# A nanobody against a DUF1508 domain

The surface this nanobody covers, on a DUF1508 domain-containing protein from Gammaproteobacteria, is mostly loop, bordered by strand residues and a small part of a helix. All structures and binding outcomes here are a model's predictions, not measurements.

Target sequence: MSRFELNKSDDGKFNFSLKGDNGETLLVNSKPYFSKGSAMSDISSIRNNCEYEDRYERKEANGKYFFNLQAANHAVLGVSEEYPNEQMLEDAIALAKSQGTTGDIQASA

Starting nanobody: QVQLQESGGGLVQAGGSLRLSCAASGYISSDATMGWYRQAPGKEREFVAAIYGDGSTDYADSVKGRFTISRDNAKNTVYLQMNSLKPEDTAVYYCAAWQYIGPYKSYWGQGTQVTVSS

A model of the two together, with the target as the first chain:
Amino acid sequence: MSRFELNKSDDGKFNFSLKGDNGETLLVNSKPYFSKGSAMSDISSIRNNCEYEDRYERKEANGKYFFNLQAANHAVLGVSEEYPNEQMLEDAIALAKSQGTTGDIQASA
Amino acid sequence: QVQLQESGGGLVQAGGSLRLSCAASGYISSDATMGWYRQAPGKEREFVAAIYGDGSTDYADSVKGRFTISRDNAKNTVYLQMNSLKPEDTAVYYCAAWQYIGPYKSYWGQGTQVTVSS
Repeated sequence: MSRFELNKSDDGKFNFSLKGDNGETLLVNSKPYFSKGSAMSDISSIRNNCEYEDRYERKEANGKYFFNLQAANHAVLGVSEEYPNEQMLEDAIALAKSQGTTGDIQASA
Repeated sequence: QVQLQESGGGLVQAGGSLRLSCAASGYISSDATMGWYRQAPGKEREFVAAIYGDGSTDYADSVKGRFTISRDNAKNTVYLQMNSLKPEDTAVYYCAAWQYIGPYKSYWGQGTQVTVSS
């Protein structure tokens, strides 16, 4: 089952990841969060944006492929892992679209 | 190349106020997060305040209600208004910025000394 994982690191920053049904990491935070509420706000934005094709920016660097998920105003909400080819990138985008609407949040802090 | 330069530190009596400024040279996106950390002698560097691209803010509990972070994107500058200063606020204050430009990048200033005498 897909879920968001929200963790507080030892330096006091909050991080999240979207985990797919098979445990794969589909998205991670694109900026530091200094409160749980700030991280939760962007998680909520991901749920509201992840279904729409025009919110995905595909990128390539150093022979690797990755994507950003953006809000309608182009604010970056999350970023993917790096993938070795375009097909894996597109498969990951498809999973983020279908599984990023999850209401399940696992918070460790 | 992004460089951050702090100013506005100094010596102040307890209960007084100071305003720190941090000017960025180079490109800082309006979506970037900017903030302040501080380090007192013999202590680890600690979070003070942050301002996000959408203007929302976070503060350490020890400074809430006394410190206000703000930014002026036109001047590429972030500010820390410090009111009701206490001797415990004595530290070197560091400006920081974080932005995603493909890789996640962090930038740190050189620091400015704030000394609050009792």

Numbering runs sequentially along each chain, not by an antibody scheme. At the start, binder Y37 and F47 (framework), A50, Y52 and D58 (CDR2) and W98 (CDR3) surround target F34. Binder Y104 lies against target K31 and P32, and binder Y100 against target V79. Each variant edits the running best and is compared with it.

## CDR3 beside target V79

Y100S, in CDR3, is predicted to bind more tightly and becomes the running best. The tyrosine rests on target V79, whereas the serine only grazes target S30. Lost packing does not explain a gain, though a smaller residue may let the loop settle more easily.

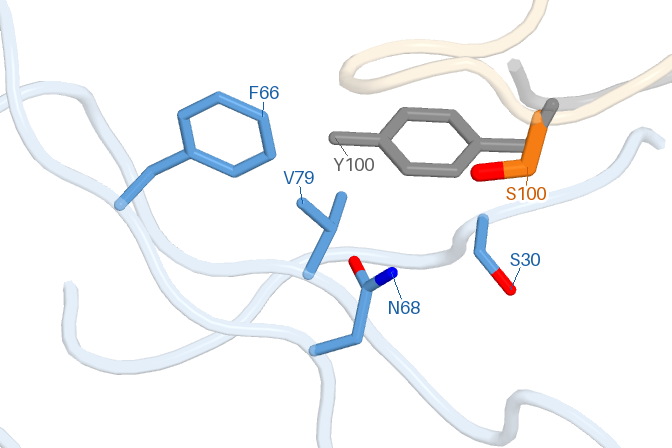
Y100S near target S30 and V79, with the old side chain gray, the new one orange and target residues blue. Here and below, any dashes link polar atoms that lie close in one sampled model; some don't hold up in repeat predictions, and the text doesn't count them.

With G102Y, also in CDR3, predicted binding weakens, and the edit is dropped. Glycine skims target F66 and V79, while tyrosine presses against V28 and V79. Binder D31 loses its hydrogen bond to the target V76 backbone, so fitting the ring into this version of the loop may have a cost elsewhere.

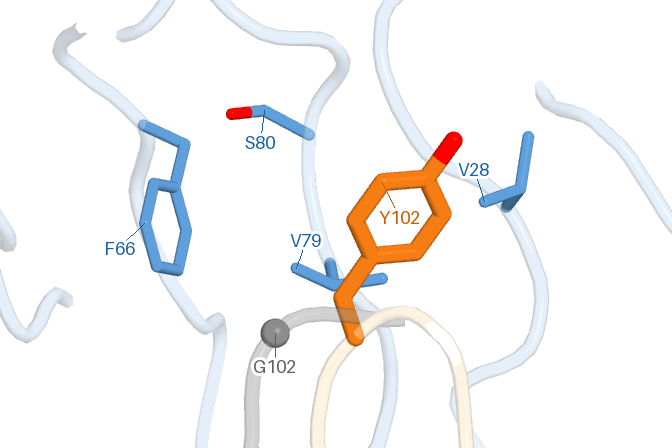
G102Y with target V28, F66, V79 and S80.

## The CDRs around target F34 and V76

D31T/A50D/G102K, one edit per CDR, is far less likely to bind, by the model, which finds no reliable pose. In the running best, binder D31 contacts target A75 and bonds to the V76 backbone, A50 touches target F34, and G102 brushes target F66 and V79. Placing charges beside these nonpolar groups could be costly, but no edit is isolated.

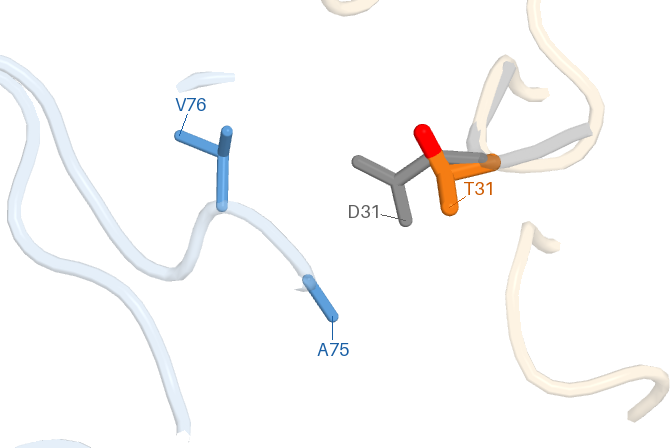
D31T near target A75 and V76, with the variant laid onto the earlier pose.

The CDR3 pair W98A/S100G is predicted to bind much more weakly. Alanine still reaches target P32 and F34, but offers far less surface than tryptophan, and glycine gives up the light touch on target S30. The binder shifts: its T33 and A96 meet F34, its Y52 and D58 leave that ring, and its D31 loses the bond to target V76.

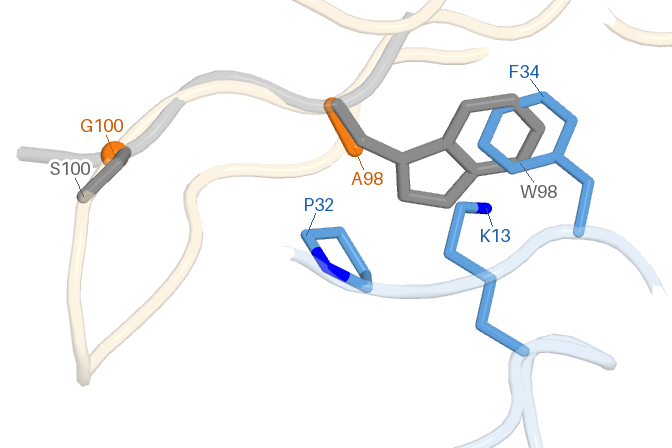
W98A/S100G near target P32 and F34, with the old binder laid onto the new pose.

For Y52W/D58L/Y104Q, binding is far less likely by the model, and no dependable pose emerges. Binder Y52 and D58 normally hydrogen-bond to the target's F34 backbone, S35 and S38, while Y104 covers target S30 to P32. Leucine cannot make aspartate's side-chain bonds, though any of the edits could contribute.

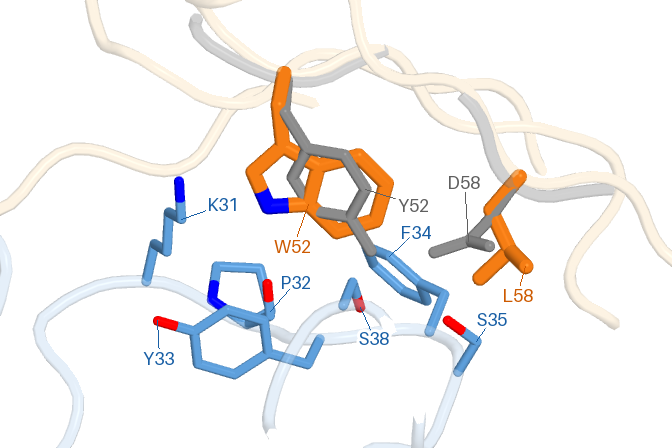
Y52W/D58L near target F34, S35 and S38, with the variant laid onto the earlier pose.

Y52L alone also makes predicted binding much weaker, with no trustworthy pose. The CDR2 tyrosine lies against target K31, Y33, F34 and S38 and hydrogen-bonds to S38 and the F34 backbone. Leucine has neither the flat ring nor the hydroxyl, suggesting that hydrophobic bulk is not enough here.

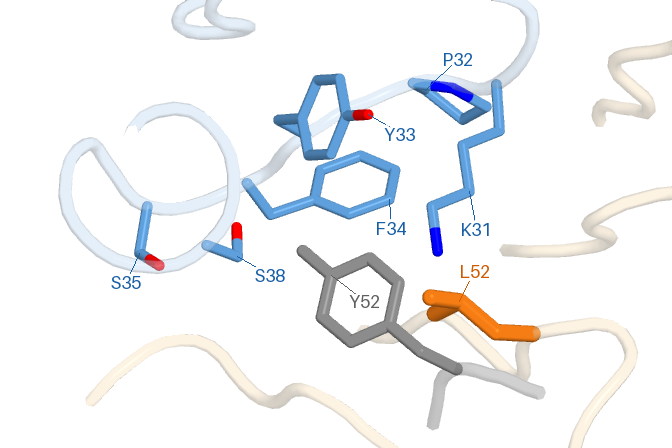
Y52L with target K31 to S35 and S38.

## The CDR3 tip and target V79 to E82

I101T/G102Y/P103R is predicted to bind more tightly, and all three edits enter the running best. Binder I101 and P103 have no steady target contacts, and G102 only faint ones. Now T101 grazes target F66, while Y102 meets target F66, V79 and E82 and bonds to the S80 backbone. Binder R103 lies along target V28 and V79 and forms a salt bridge with E81. Since G102Y alone is unfavorable, its new neighbors probably help accommodate it.

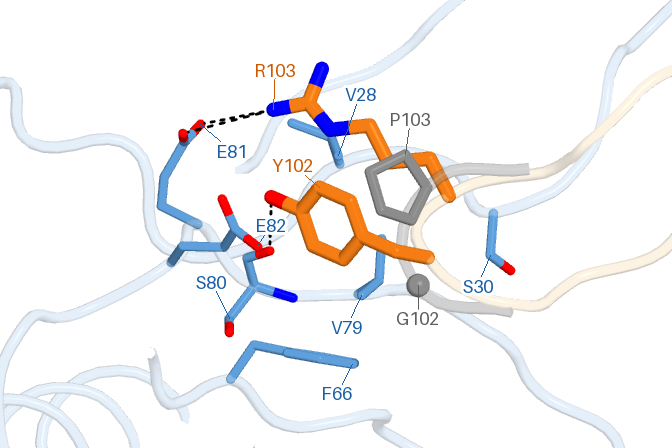
G102Y/P103R with target V28, F66 and V79 to E82.

The reversion Y102G is predicted to bind more weakly, so tyrosine stays. Glycine only brushes target S30, F66, N68 and V79, and the S80 bond disappears. Binder S100 gains a bond to the S30 backbone, but R103 comes off target V28 and V79. In this loop the tyrosine helps, perhaps partly by supporting the arginine.

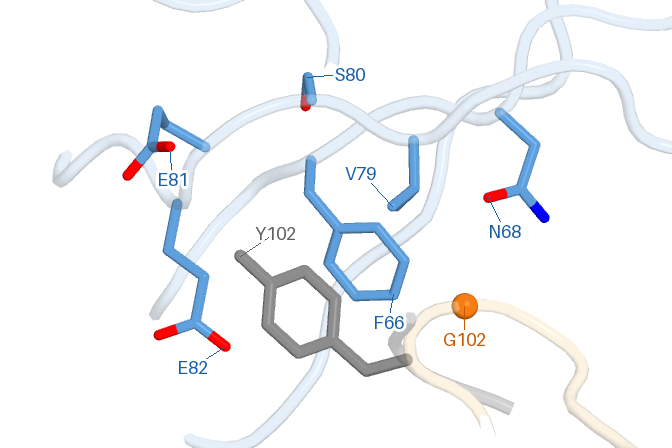
Y102G with target F66, N68 and V79 to E82.

By the model, A50V/D58M/Y102F is much less likely to bind. Binder V50 still touches target F34, and M58 stays against F34 and S35 but lacks aspartate's bonds to S35 and S38. Binder F102 lies against target V28, S80 and E81 without the S80 bond, and Y52 trades its F34 backbone bond for one to P32. Polar contacts suffer in both CDR2 and CDR3, so the cause cannot be narrowed down.

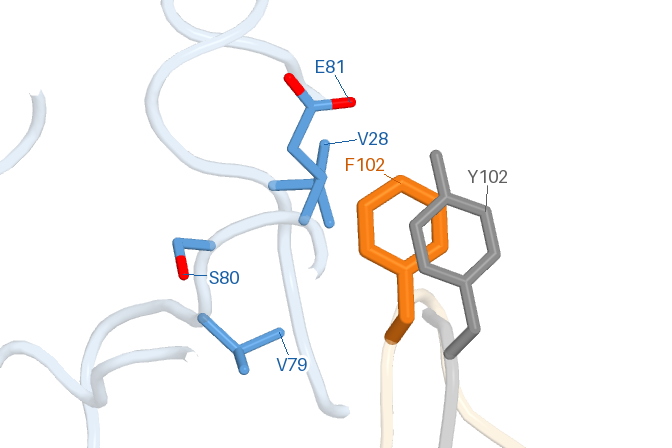
Y102F near target V28 and V79 to E81, with the old binder laid onto the new pose.

## Along the target loop from S30 to S35

Predicted binding is weaker with Y104P in CDR3, and the variant is set aside. Proline keeps the tyrosine's contacts with target S30 and K31 but not P32. Binder T101 gains a backbone-to-backbone bond with S30, while Y102 moves onto target V28 and loses F66, E82 and its S80 bond. Proline's rigid backbone may reshape the loop tip.

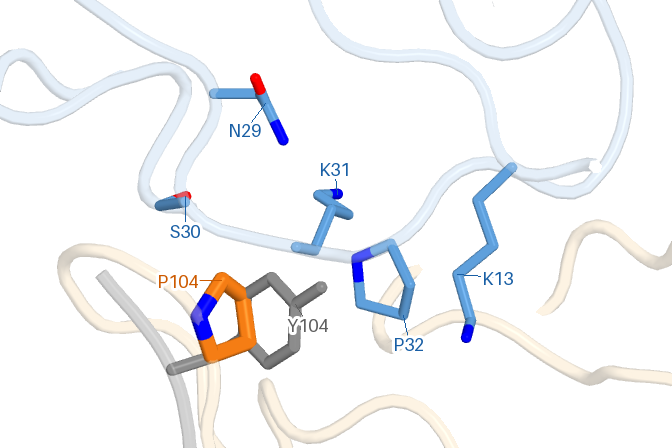
Y104P with target K13 and N29 to P32.

Y52V/S100N/R103T is far less likely to bind, by the model, and cannot be placed reliably. It removes the binder tyrosine that bonds to the target F34 backbone and the arginine paired with target E81, and enlarges the serine beside target S30. Given Y52L, losing the tyrosine might suffice.

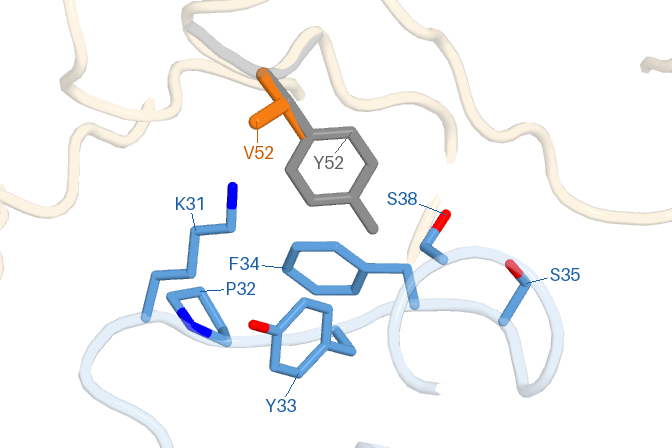
Y52V near target Y33, F34 and S38, with the variant laid onto the earlier pose.

D58Y/S100Y is predicted to bind much more weakly. Binder Y58 still contacts target F34 and S35 but loses the bonds to S35 and S38, and Y100 reaches target S30 and V79. Binder Y37 gains a bond to the target D11 backbone, while Y52 switches its bond from F34 to P32. The added rings apparently do not compensate for the disturbed CDR2 bonds.

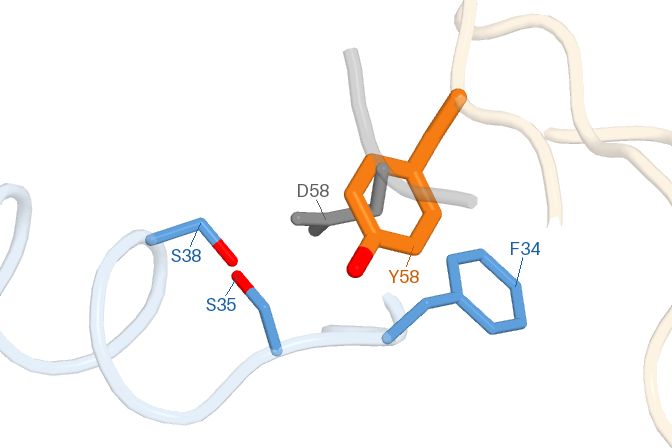
D58Y with target F34, S35 and S38.

Y104P/S106A, both in CDR3, is predicted to bind more tightly and becomes the running best. Proline again contacts target S30 and K31 but not P32, and binder T101 bonds to the S30 backbone. Binder S100 now meets target V76, Y102 exchanges F66 for V28, and Y52 loses packing on K31 and F34. Comparison with Y104P alone shows that S106A makes the difference. Neither serine nor alanine there steadily touches the target, so its effect is presumably indirect.

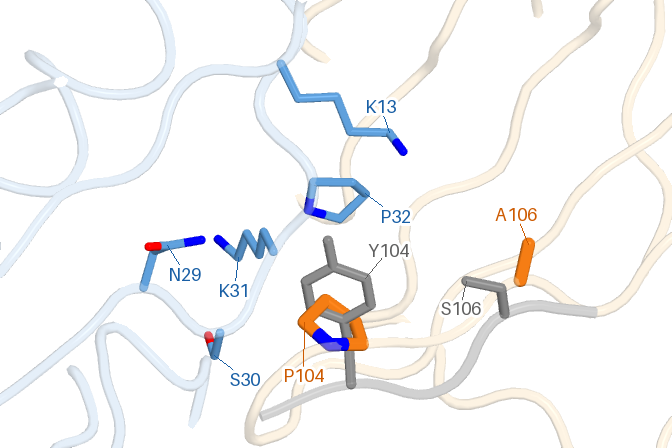
Y104P/S106A near target K13 and N29 to P32.

With W98N/S100T, the model finds binding much less likely and offers no credible pose. Binder W98 covers target P32 and F34, a nonpolar patch poorly suited to a small polar amide. Threonine also adds a branch where serine meets target V76. Either edit could matter.

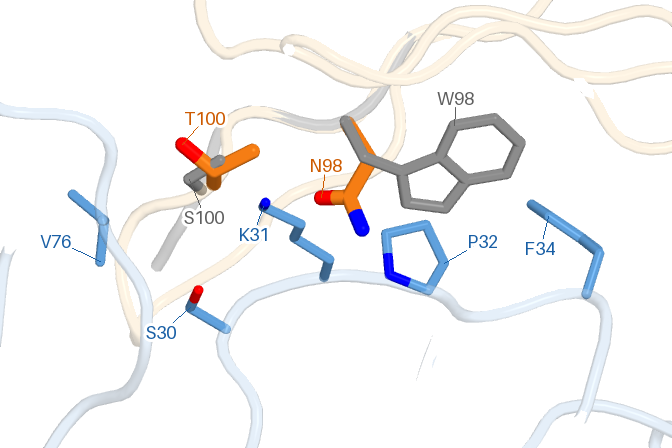
W98N/S100T near target P32, F34 and V76, with the variant laid onto the earlier pose.

## Polar groups in CDR3 and CDR2

For T101V/Y102F, predicted binding is much weaker. Each edit removes a hydroxyl. Binder V101 keeps the backbone bond to target S30, and F102 keeps target V28 and V79 but loses E81. Binder D31 and S100 lose packing on target A75 and V76, respectively, while Y52 regains F34. These modest changes do not readily explain so large a drop.

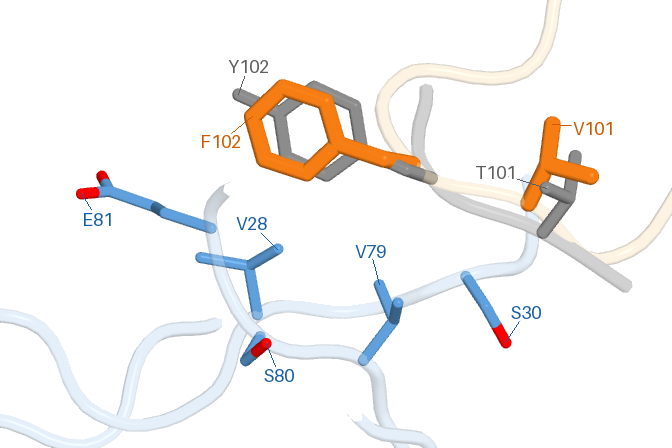
T101V/Y102F with target V28, S30 and V79 to E81.

Y52H/D58N is far less likely to bind, by the model, and lacks a reliable pose. Histidine is shorter than the tyrosine that bonds to the target F34 backbone, and asparagine lacks the charge of the aspartate that bonds to target S35 and S38. Both remain polar, so this site seems to need a particular geometry or charge.

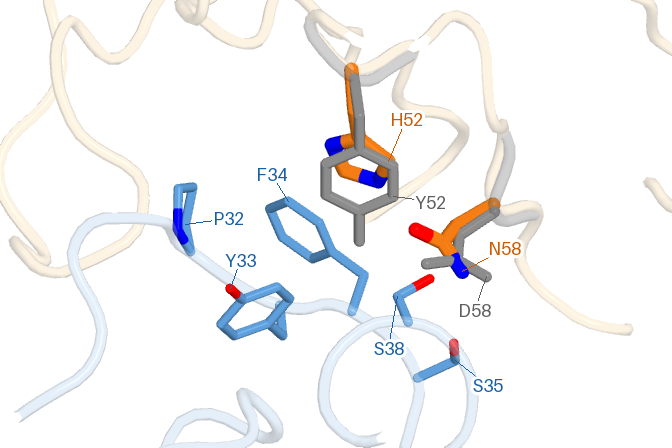
Y52H/D58N near target F34, S35 and S38, with the variant laid onto the earlier pose.

## What this target wants

The best design overall carries Y100S/I101T/G102Y/P103R/Y104P/S106A, all in CDR3. It is predicted to bind far more tightly than the start, with a confidently modelled interface.

Final nanobody: QVQLQESGGGLVQAGGSLRLSCAASGYISSDATMGWYRQAPGKEREFVAAIYGDGSTDYADSVKGRFTISRDNAKNTVYLQMNSLKPEDTAVYYCAAWQSTYRPKAYWGQGTQVTVSS

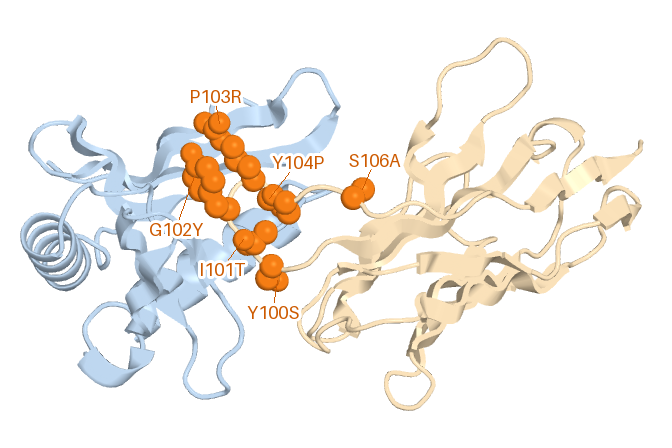
The final complex, with the target pale blue, the binder pale orange and side chains that differ from the start as orange spheres.

The predictions favor enclosing target F34 with binder Y37, F47, A50 and W98, and keeping Y52 and D58 for hydrogen bonds to the target's F34 backbone, S35 and S38. The evidence is most direct for Y52, since the others are either untested or edited only in combination. Binder D31 adds a bond to the target V76 backbone.

In CDR3, the predictions favor serine over tyrosine at 100, and tyrosine at 102 against target V28, V79 and E81, provided it comes with T101 and R103. The arginine's salt bridge is not among the final design's contacts, so it should not be assumed essential. Proline at 104 is favored only together with A106.

The predictions argue against replacing Y52 or D58, shrinking W98, stripping the hydroxyls from T101 and Y102 together, and judging a CDR3 edit apart from its neighbors.